# Nanobody substitutions at the interface with a Microvirga YcfA-like protein

Target, a YcfA-like protein from Microvirga: MSDAKLTQQSEALEHCGYQIRLIQSGSEWMAFVARPKQRPTLIMAPDREAVTAKAKEWIAAQLTSTNDR

Starting nanobody: EVQLVESGGGLVQPGGSLTLSCAASGFSVSDVIPAWYRQAPGKKRELVAGIFYDLNTNYMDSVKGRFTISRDNAKNSVYLQMNSLRAEDTAVYYCATYHITVTDYSLDYSVLWGQGTLVTVSS

The predicted pose of the binder on its target:
């Protein structure tokens, strides 16, 4: 087993054109969320379901919000 | 050589404050997502705080309002200001940086770790 990279906890998702990478970090979860060529957003929550829900809510806000309109 | 070197750990009384530093070499901290992790004896290493490219910050719930992550690009360093310390904050603290690549098909990452600095909160 290659142990140079301990990435056993990560999970990849796609939602509405956004790439999501979920990473478990002890009792916390984080999600990196971005479209291609976009700088990632970091979201944190105490469990996988919560962080996934927050990521999808953030994506929905980006897609439905034209705040300046 | 690419590396992260933490410093600033030590023994502190409950209610006290401590500033951790993380010096980066071989790359610019402005090109990565810095984070602080901690690991208490017998526990999994857990994410404490992270800072985005746009200077937005995130914290685990138990440290919100007490800890502040920051970055100084001129010194190529990342900091963790820890206030109102409690016994449960006792741990080895690790600096980490995430380099992120996003394509049409994936979000990939790599992580670089420092060696850790011990923080002990005790009377």
């Amino acid at each position: 087993m290659s142990d140079a990279k301990l990435t056993q906890q990560s999970e990849a998702l796609e939602h509405c054109g956004y790439q999501i990478r979920l990473i478990q970090s002890g009792s916390e979860w984080m999600a990196f969320v971005a479209r291609p060529k976009q700088r990632p957003t970091l979201i944190m929550a105490p469990d996988r379901e919560a962080v996934t829900a927050k990521a999808k809510e953030w994506i929905a806000a980006q897609l439905t919000s034209t705040n300046d309109r | 050589e690419v590396q992260l070197v933490e410093s600033g750990g030590g023994l502190v009384q409950p209610g006290g404050s401590l500033t951790l530093s993380c010096a980066a070499s071989g790359f610019s901290v402005s090109d990565v997502i810095p984070a602080w992790y901690r690991q208490a004896p017998g526990k999994k290493r857990e994410l404490v705080a992270g800072i985005f490219y746009d200077l937005n910050t995130n914290y685990m719930d138990s440290v919100k309002g007490r800890f502040t992550i920051s970055r100084d690009n001129a010194k190529n360093s990342v900091y963790l200001q820890m206030n109102s310390l409690r016994a449960e904050d006792t741990a080895v603290y690790y600096c980490a940086t995430y380099h992120i690549t996003v394509t049409d098909y994936s979000l990939d990452y790599s992580v670089l770790w420092g060696q850790g600095t011990l923080v002990t909160v005790s009377s």

The site is a face of the target's β-strands and the adjoining loops. The binder's CDR3 covers target R21, M30 and F32, CDR2 lies along target R39 to M44, and the framework reaches target S25. Numbering is sequential along each chain, not by an antibody scheme, and residues belong to the binder unless assigned to the target.

All structures and effects are computed predictions, not measurements. Each round modifies the baseline, the best design so far.

## Round 1: Y98W and Y109R

Y98 rests on target M30 and F32, and Y109 on target T7, S10, R21 and I23. The predicted effect of Y98W with Y109R is strongly unfavorable. The variant has no reliable pose, so contacts cannot explain the loss. The starting design remains the baseline.

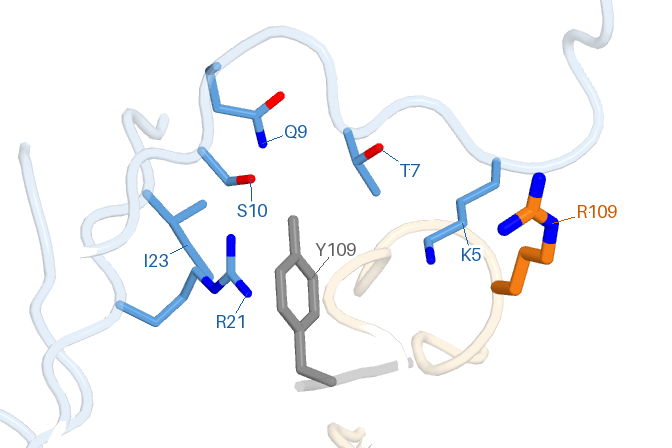
Y109R overlaid on the baseline pose, with the old side chain gray, the new one orange and target residues, including S10, R21 and I23, blue. The close-ups each come from a single predicted structure, whose polar contacts are dashed; the text goes by what most predictions agree on, which may be fewer bonds.

## Round 2: D104T and Y109L

The D104 backbone hydrogen-bonds to target Q19, while Y109 lies against target R21 and I23. Against the baseline, D104T with Y109L is predicted to make a poorer binder. The pose is again uncertain. Both rounds remove Y109, hinting that its ring matters, though neither isolates it.

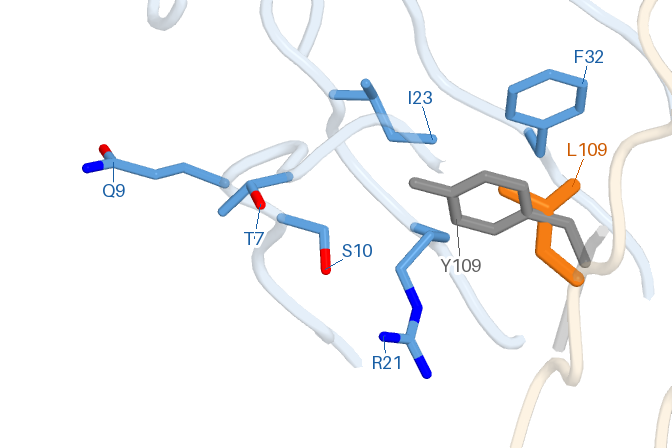
Y109L beside target T7, S10, R21 and I23.

## Round 3: F52D and I100V

F52 in CDR2 touches target T41, and I100 in CDR3 touches target F32 and P40. With F52D and I100V introduced, predicted affinity rises sharply, and the variant becomes the baseline.

D52 contacts target L42 and hydrogen-bonds to its backbone, while V100 keeps the isoleucine's partners. N58 gains a hydrogen bond to the backbone of target M44, and V102 pairs its backbone with that of target K37. The smaller side chains may let both loops settle closer, but their contributions cannot be separated.

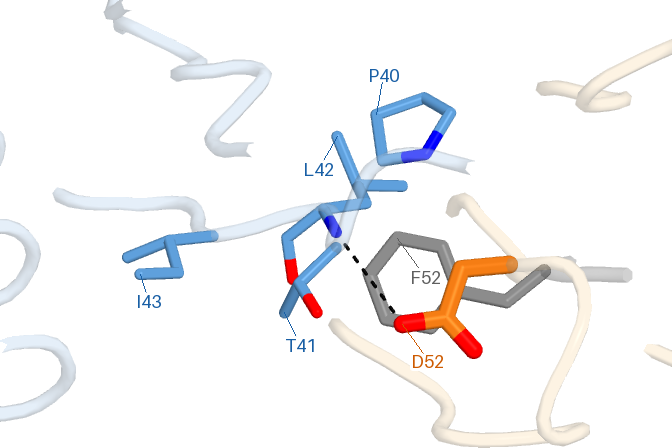
F52D beside target P40, T41, L42 and I43.

## Round 4: G50Y and T103L

G50 in CDR2 grazes target L42 and M44, and T103 in CDR3 grazes target Q19 and P36. The modelled outcome of G50Y with T103L is a large loss of binding. Y50 adds packing and a hydrogen bond at target L42, and L103 stays peripheral, but I33 loses target F32 and Y37 no longer packs against target S25. The new ring may wedge the surfaces apart.

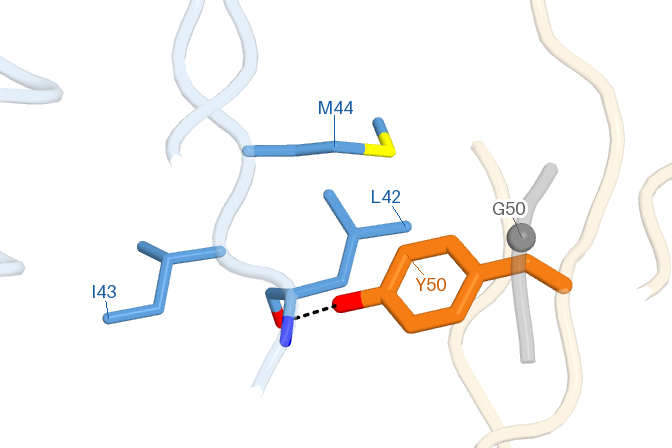
G50Y beside target L42, I43 and M44.

## Round 5: N58W and L107D

N58 in CDR2 bonds to the backbone of target L42 and M44, while L107 in CDR3 sits on target Q19, R21 and F32. With N58W and L107D, the binder is expected to bind far worse. The pose shifts, W58 meets target E28 and M44, and D107 finds no lasting partner. Lost hydrogen bonds and a charge at a hydrophobic contact probably both contribute.

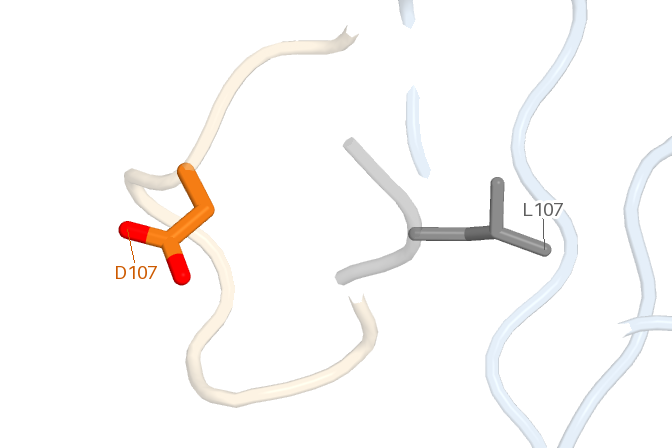
L107D, with the old binder overlaid on the new pose and no target residue close enough to draw.

## Round 6: D52M and V100I

D52 bonds to the backbone of target L42, and V100 touches target F32 and P40. The computed effect of D52M with V100I is strongly unfavorable. M52 meets target T41 and L42 without that bond, and the bonds N58 and V102 gained in round 3 disappear. I100 keeps the same partners. Extra bulk at either position may prevent close approach.

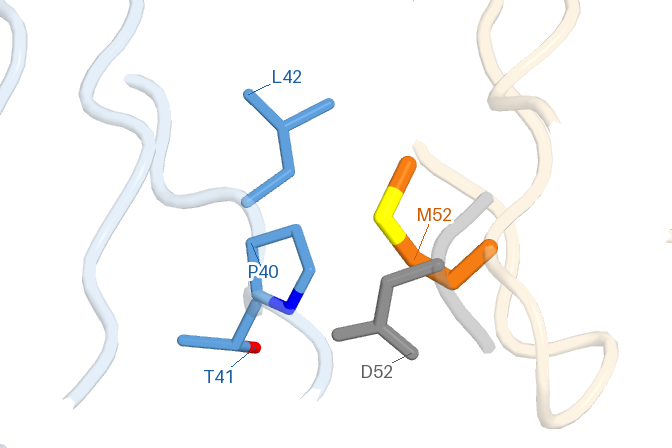
D52M beside target P40, T41 and L42.

## Round 7: S30L and Y98H

S30 in CDR1 brushes target R39, whereas Y98 lies on target I23, M30 and F32. S30L with Y98H is predicted to leave a much poorer binder. L30 remains marginal, H98 loses target I23, and Y37 loses its hydrogen bond to target S25. The smaller, more polar histidine plausibly covers this hydrophobic patch less well.

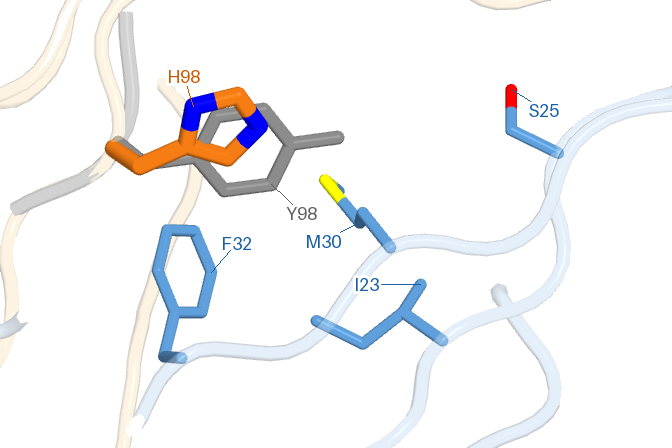
Y98H beside target I23, S25, M30 and F32.

## Round 8: S30R and L107I

S30 lies at the rim near target R39, and L107 contacts target Q19, R21 and F32. With S30R and L107I introduced, predicted affinity rises, and both are carried into the baseline.

R30 makes no persistent contact. I107 retains the backbone hydrogen bond to target R21 and adds target I20 and V33, while D104 gains a salt bridge to target K37 and Y109 reaches target F32. A better fit of the β-branched side chain against the strands is the likelier cause, although R30 may contribute.

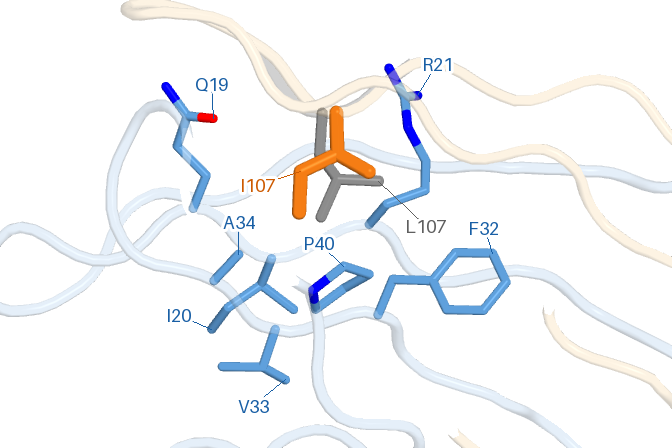
L107I beside target Q19, I20, R21, F32 and V33.

## Round 9: S110T and V111I

Late in CDR3, S110 has no regular partner and V111 skims target Q8. The computed outcome of S110T with V111I is no real change in binding, so the baseline stands. Both new residues remain peripheral, probably leaving their added methyl groups little to do.

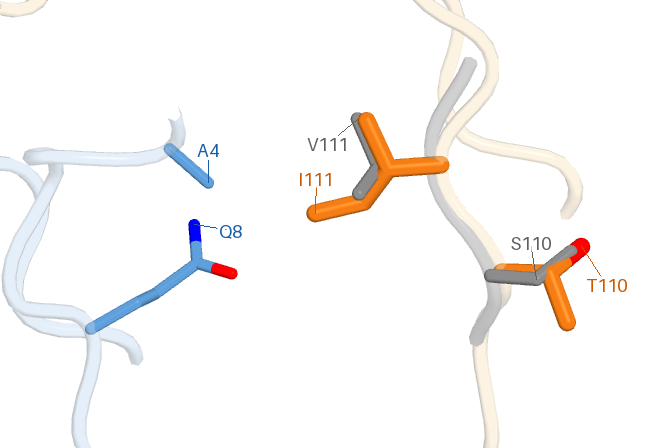
V111I and S110T with target A4 and Q8.

## Round 10: N58Y and Y98F

N58 bonds to the backbone of target L42 and M44, and Y98 now bonds to target Q8. With N58Y and Y98F, the binder is expected to bind worse. Y58 lies along target L42 to M44 but bonds only to the former. F98 covers target I23, M30 and F32 but lacks the hydroxyl. Either lost bond, or the bulk of Y58, could be responsible.

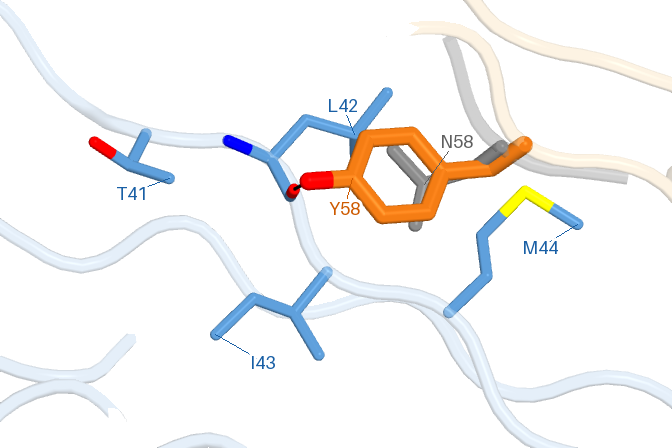
N58Y beside target T41, L42, I43 and M44.

## Round 11: I107W and Y109V

I107 and Y109 both press against target R21 and F32. The predicted effect of I107W with Y109V is strongly unfavorable. W107 loses target I20 and V33 and the backbone bond to target R21, while V109 trades the tyrosine's partners for target Q8. Enlarging one side chain and shrinking the other appears to unseat this stretch of CDR3.

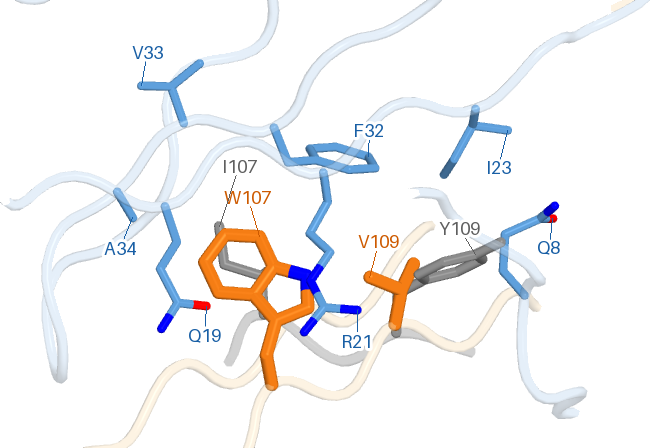
I107W and Y109V with target Q8, Q19, R21 and F32.

## Round 12: N58H and Y98D

N58 runs beside target L42 to M44, and Y98 covers target M30 and F32. N58H with Y98D is predicted to make a far poorer binder. No dependable pose shows why, though a carboxylate on that hydrophobic patch would probably be costly.

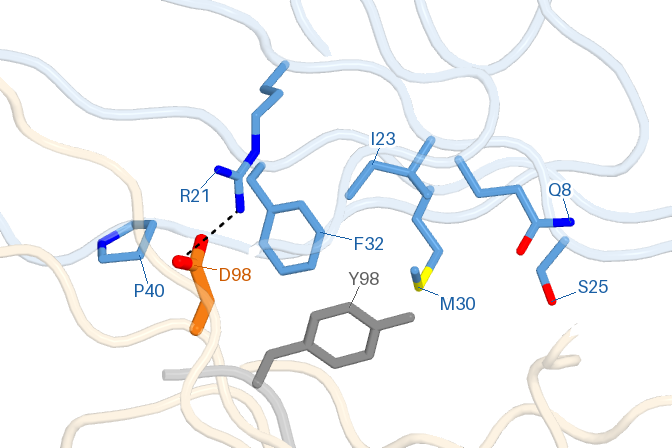
Y98D with target Q8, I23, M30 and F32.

## Round 13: D104Y and I107E

D104 pairs with target K37, and I107 spans target Q19 to R21, F32 and V33. With D104Y and I107E introduced, modelled affinity falls steeply. Y104 meets target P36 in place of the salt bridge. E107 contacts target A12 and R21 but leaves target F32 and V33, suggesting that a charged side chain cannot replace the hydrophobic packing.

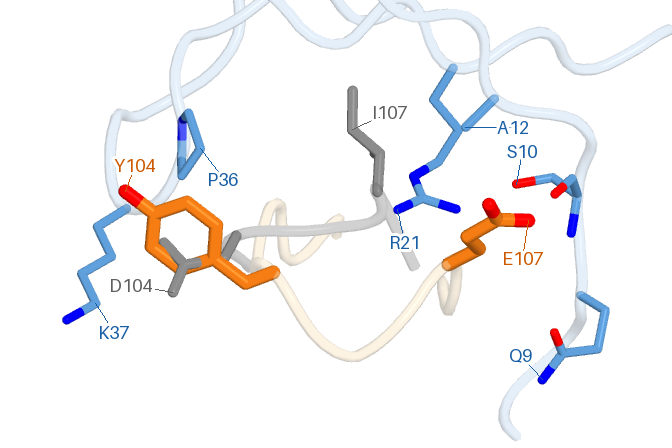
I107E and D104Y with target A12, R21, P36 and K37, the old binder overlaid on the new pose.

## Round 14: S106A and V111I

S106 in CDR3 only brushes target Q19, as V111 does target Q8. The predicted outcome of S106A with V111I is essentially unchanged binding, and neither is kept. The contacts stay faint, suggesting that the serine hydroxyl adds little.

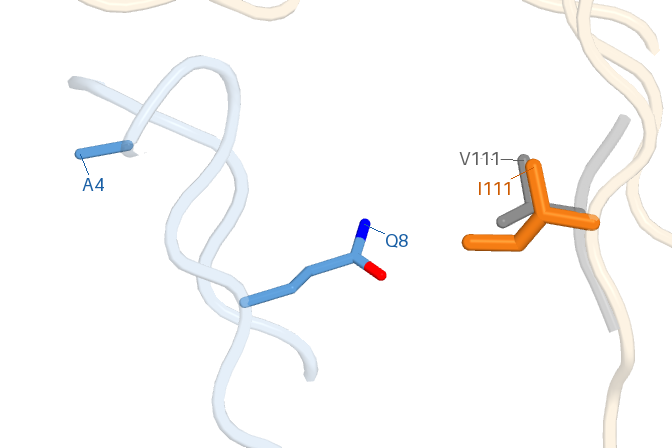
V111I near target A4 and Q8.

## Round 15: D52V and V111N

D52 bonds to the backbone of target L42, and V111 sits near target Q8. With D52V and V111N, the binder is expected to bind much worse. V52 touches target T41 and L42 without the bond. N111 bonds to target Q8, but framework E46 and L47 lose their bonds to target S27 and S25, respectively. These losses apparently outweigh the gain.

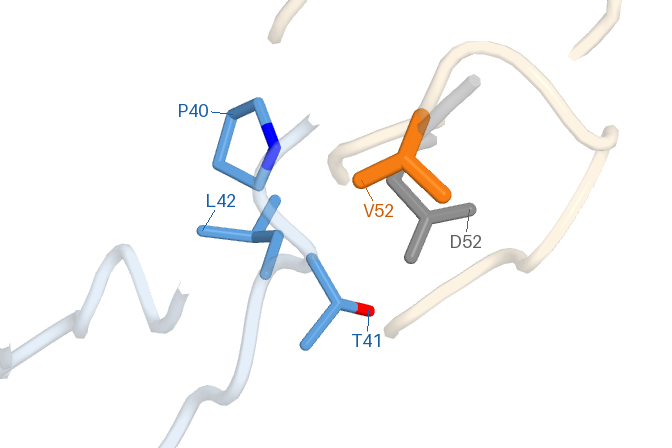
D52V beside target P40, T41 and L42.

## Round 16: N58I and D104N

N58 bonds to the backbone of target L42 and M44, and D104 forms a salt bridge with target K37. N58I with D104N has no appreciable predicted effect, and the baseline stays. I58 packs along target L42 to M44, while N104 makes only glancing contact. The polar interactions seem dispensable, or else the new packing offsets their loss.

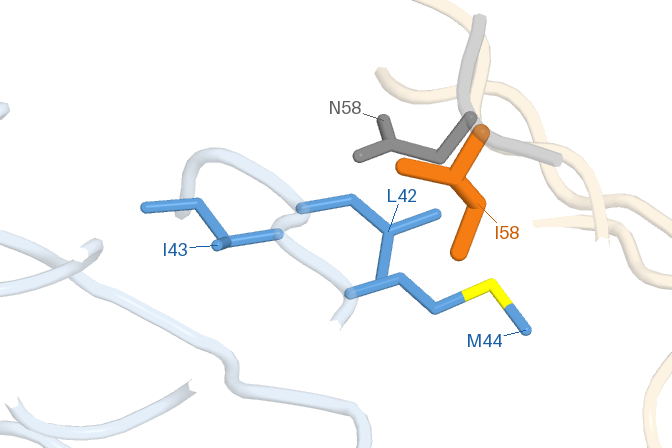
N58I beside target L42, I43 and M44.

## Round 17: D52F and I107W

D52 engages target L42, and I107 fits against target R21, F32 and V33. D52F with I107W is predicted to leave a much poorer binder. The complex cannot be placed reliably, so crowding is only an inference, consistent with earlier bulky variants at both positions.

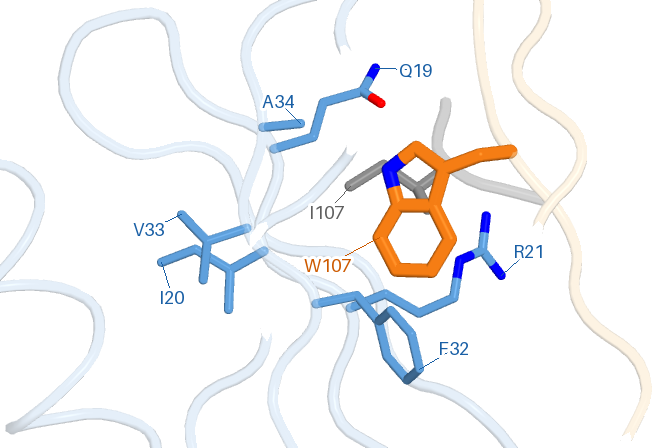
I107W with target Q19, I20, R21, F32 and V33.

## Round 18: N58E and Y98F

N58 bonds to the backbone of target L42 and M44, and Y98 to target Q8. With N58E and Y98F introduced, computed affinity holds steady, and the baseline is retained. E58 keeps the bond to target M44 and adds a salt bridge to target K54, while F98 packs as in round 10. The two variants differ only at position 58, so glutamate appears to suit it better than tyrosine.

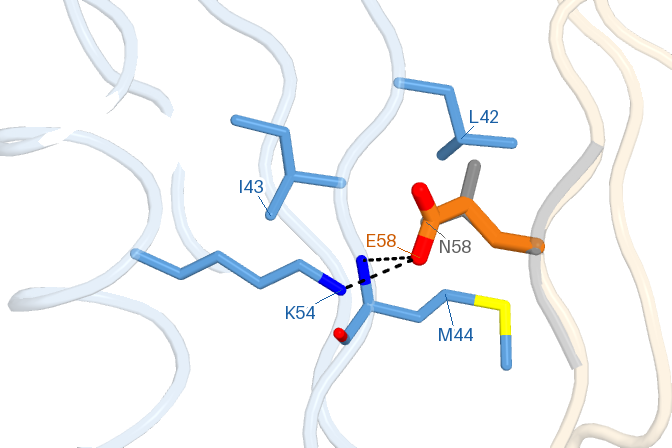
N58E beside target L42, I43, M44 and K54.

## Round 19: T101V and V111I

T101 in CDR3 has no consistent target contact, and V111 grazes target Q8. The modelled outcome of T101V with V111I is no real change in binding, and neither is adopted. T103 gains a backbone hydrogen bond to target Q19, but both substituted residues stay peripheral, which probably explains the tolerance.

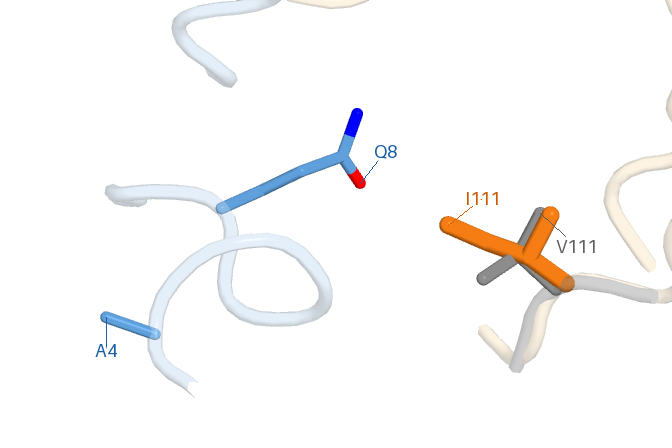
V111I with target A4 and Q8.

## The resulting design

The best design carries S30R, F52D, I100V and L107I, from rounds 3 and 8. It is predicted to bind far better than the start, with a confidently modelled interface.

Final sequence: EVQLVESGGGLVQPGGSLTLSCAASGFSVRDVIPAWYRQAPGKKRELVAGIDYDLNTNYMDSVKGRFTISRDNAKNSVYLQMNSLRAEDTAVYYCATYHVTVTDYSIDYSVLWGQGTLVTVSS

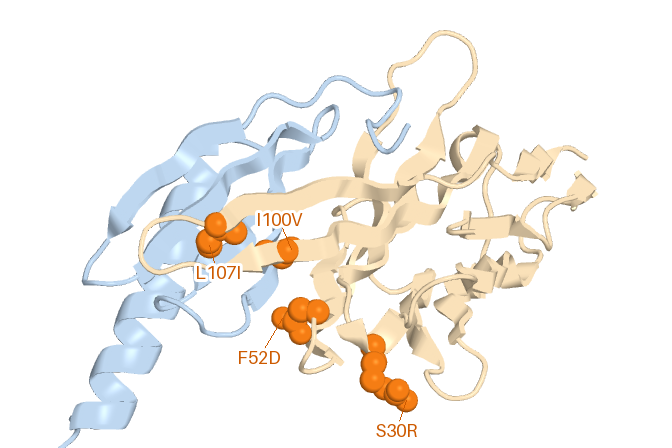
The final complex, with the target pale blue, the binder pale orange and side chains that differ from the start as orange spheres.

## What the target wants from a binder

The predictions favor close hydrophobic cover of the strands around target F32: tyrosine or phenylalanine at binder position 98, a compact valine at 100, isoleucine at 107 and tyrosine at 109. Polar contacts border this core, with D52 at the backbone of target L42, D108 at target R21, and Y37 and the L47 backbone at target S25. Position 58 accepts asparagine, isoleucine or glutamate, and positions 101, 106, 110 and 111 tolerate mild changes.

Because substitutions come in pairs, most single-position preferences are inferences. On that basis, the predictions favor avoiding aromatic rings at 50 and 58, hydrophobic replacements for D52, histidine, aspartate or tryptophan at 98, acidic or oversized residues at 107, and loss of the ring at 109.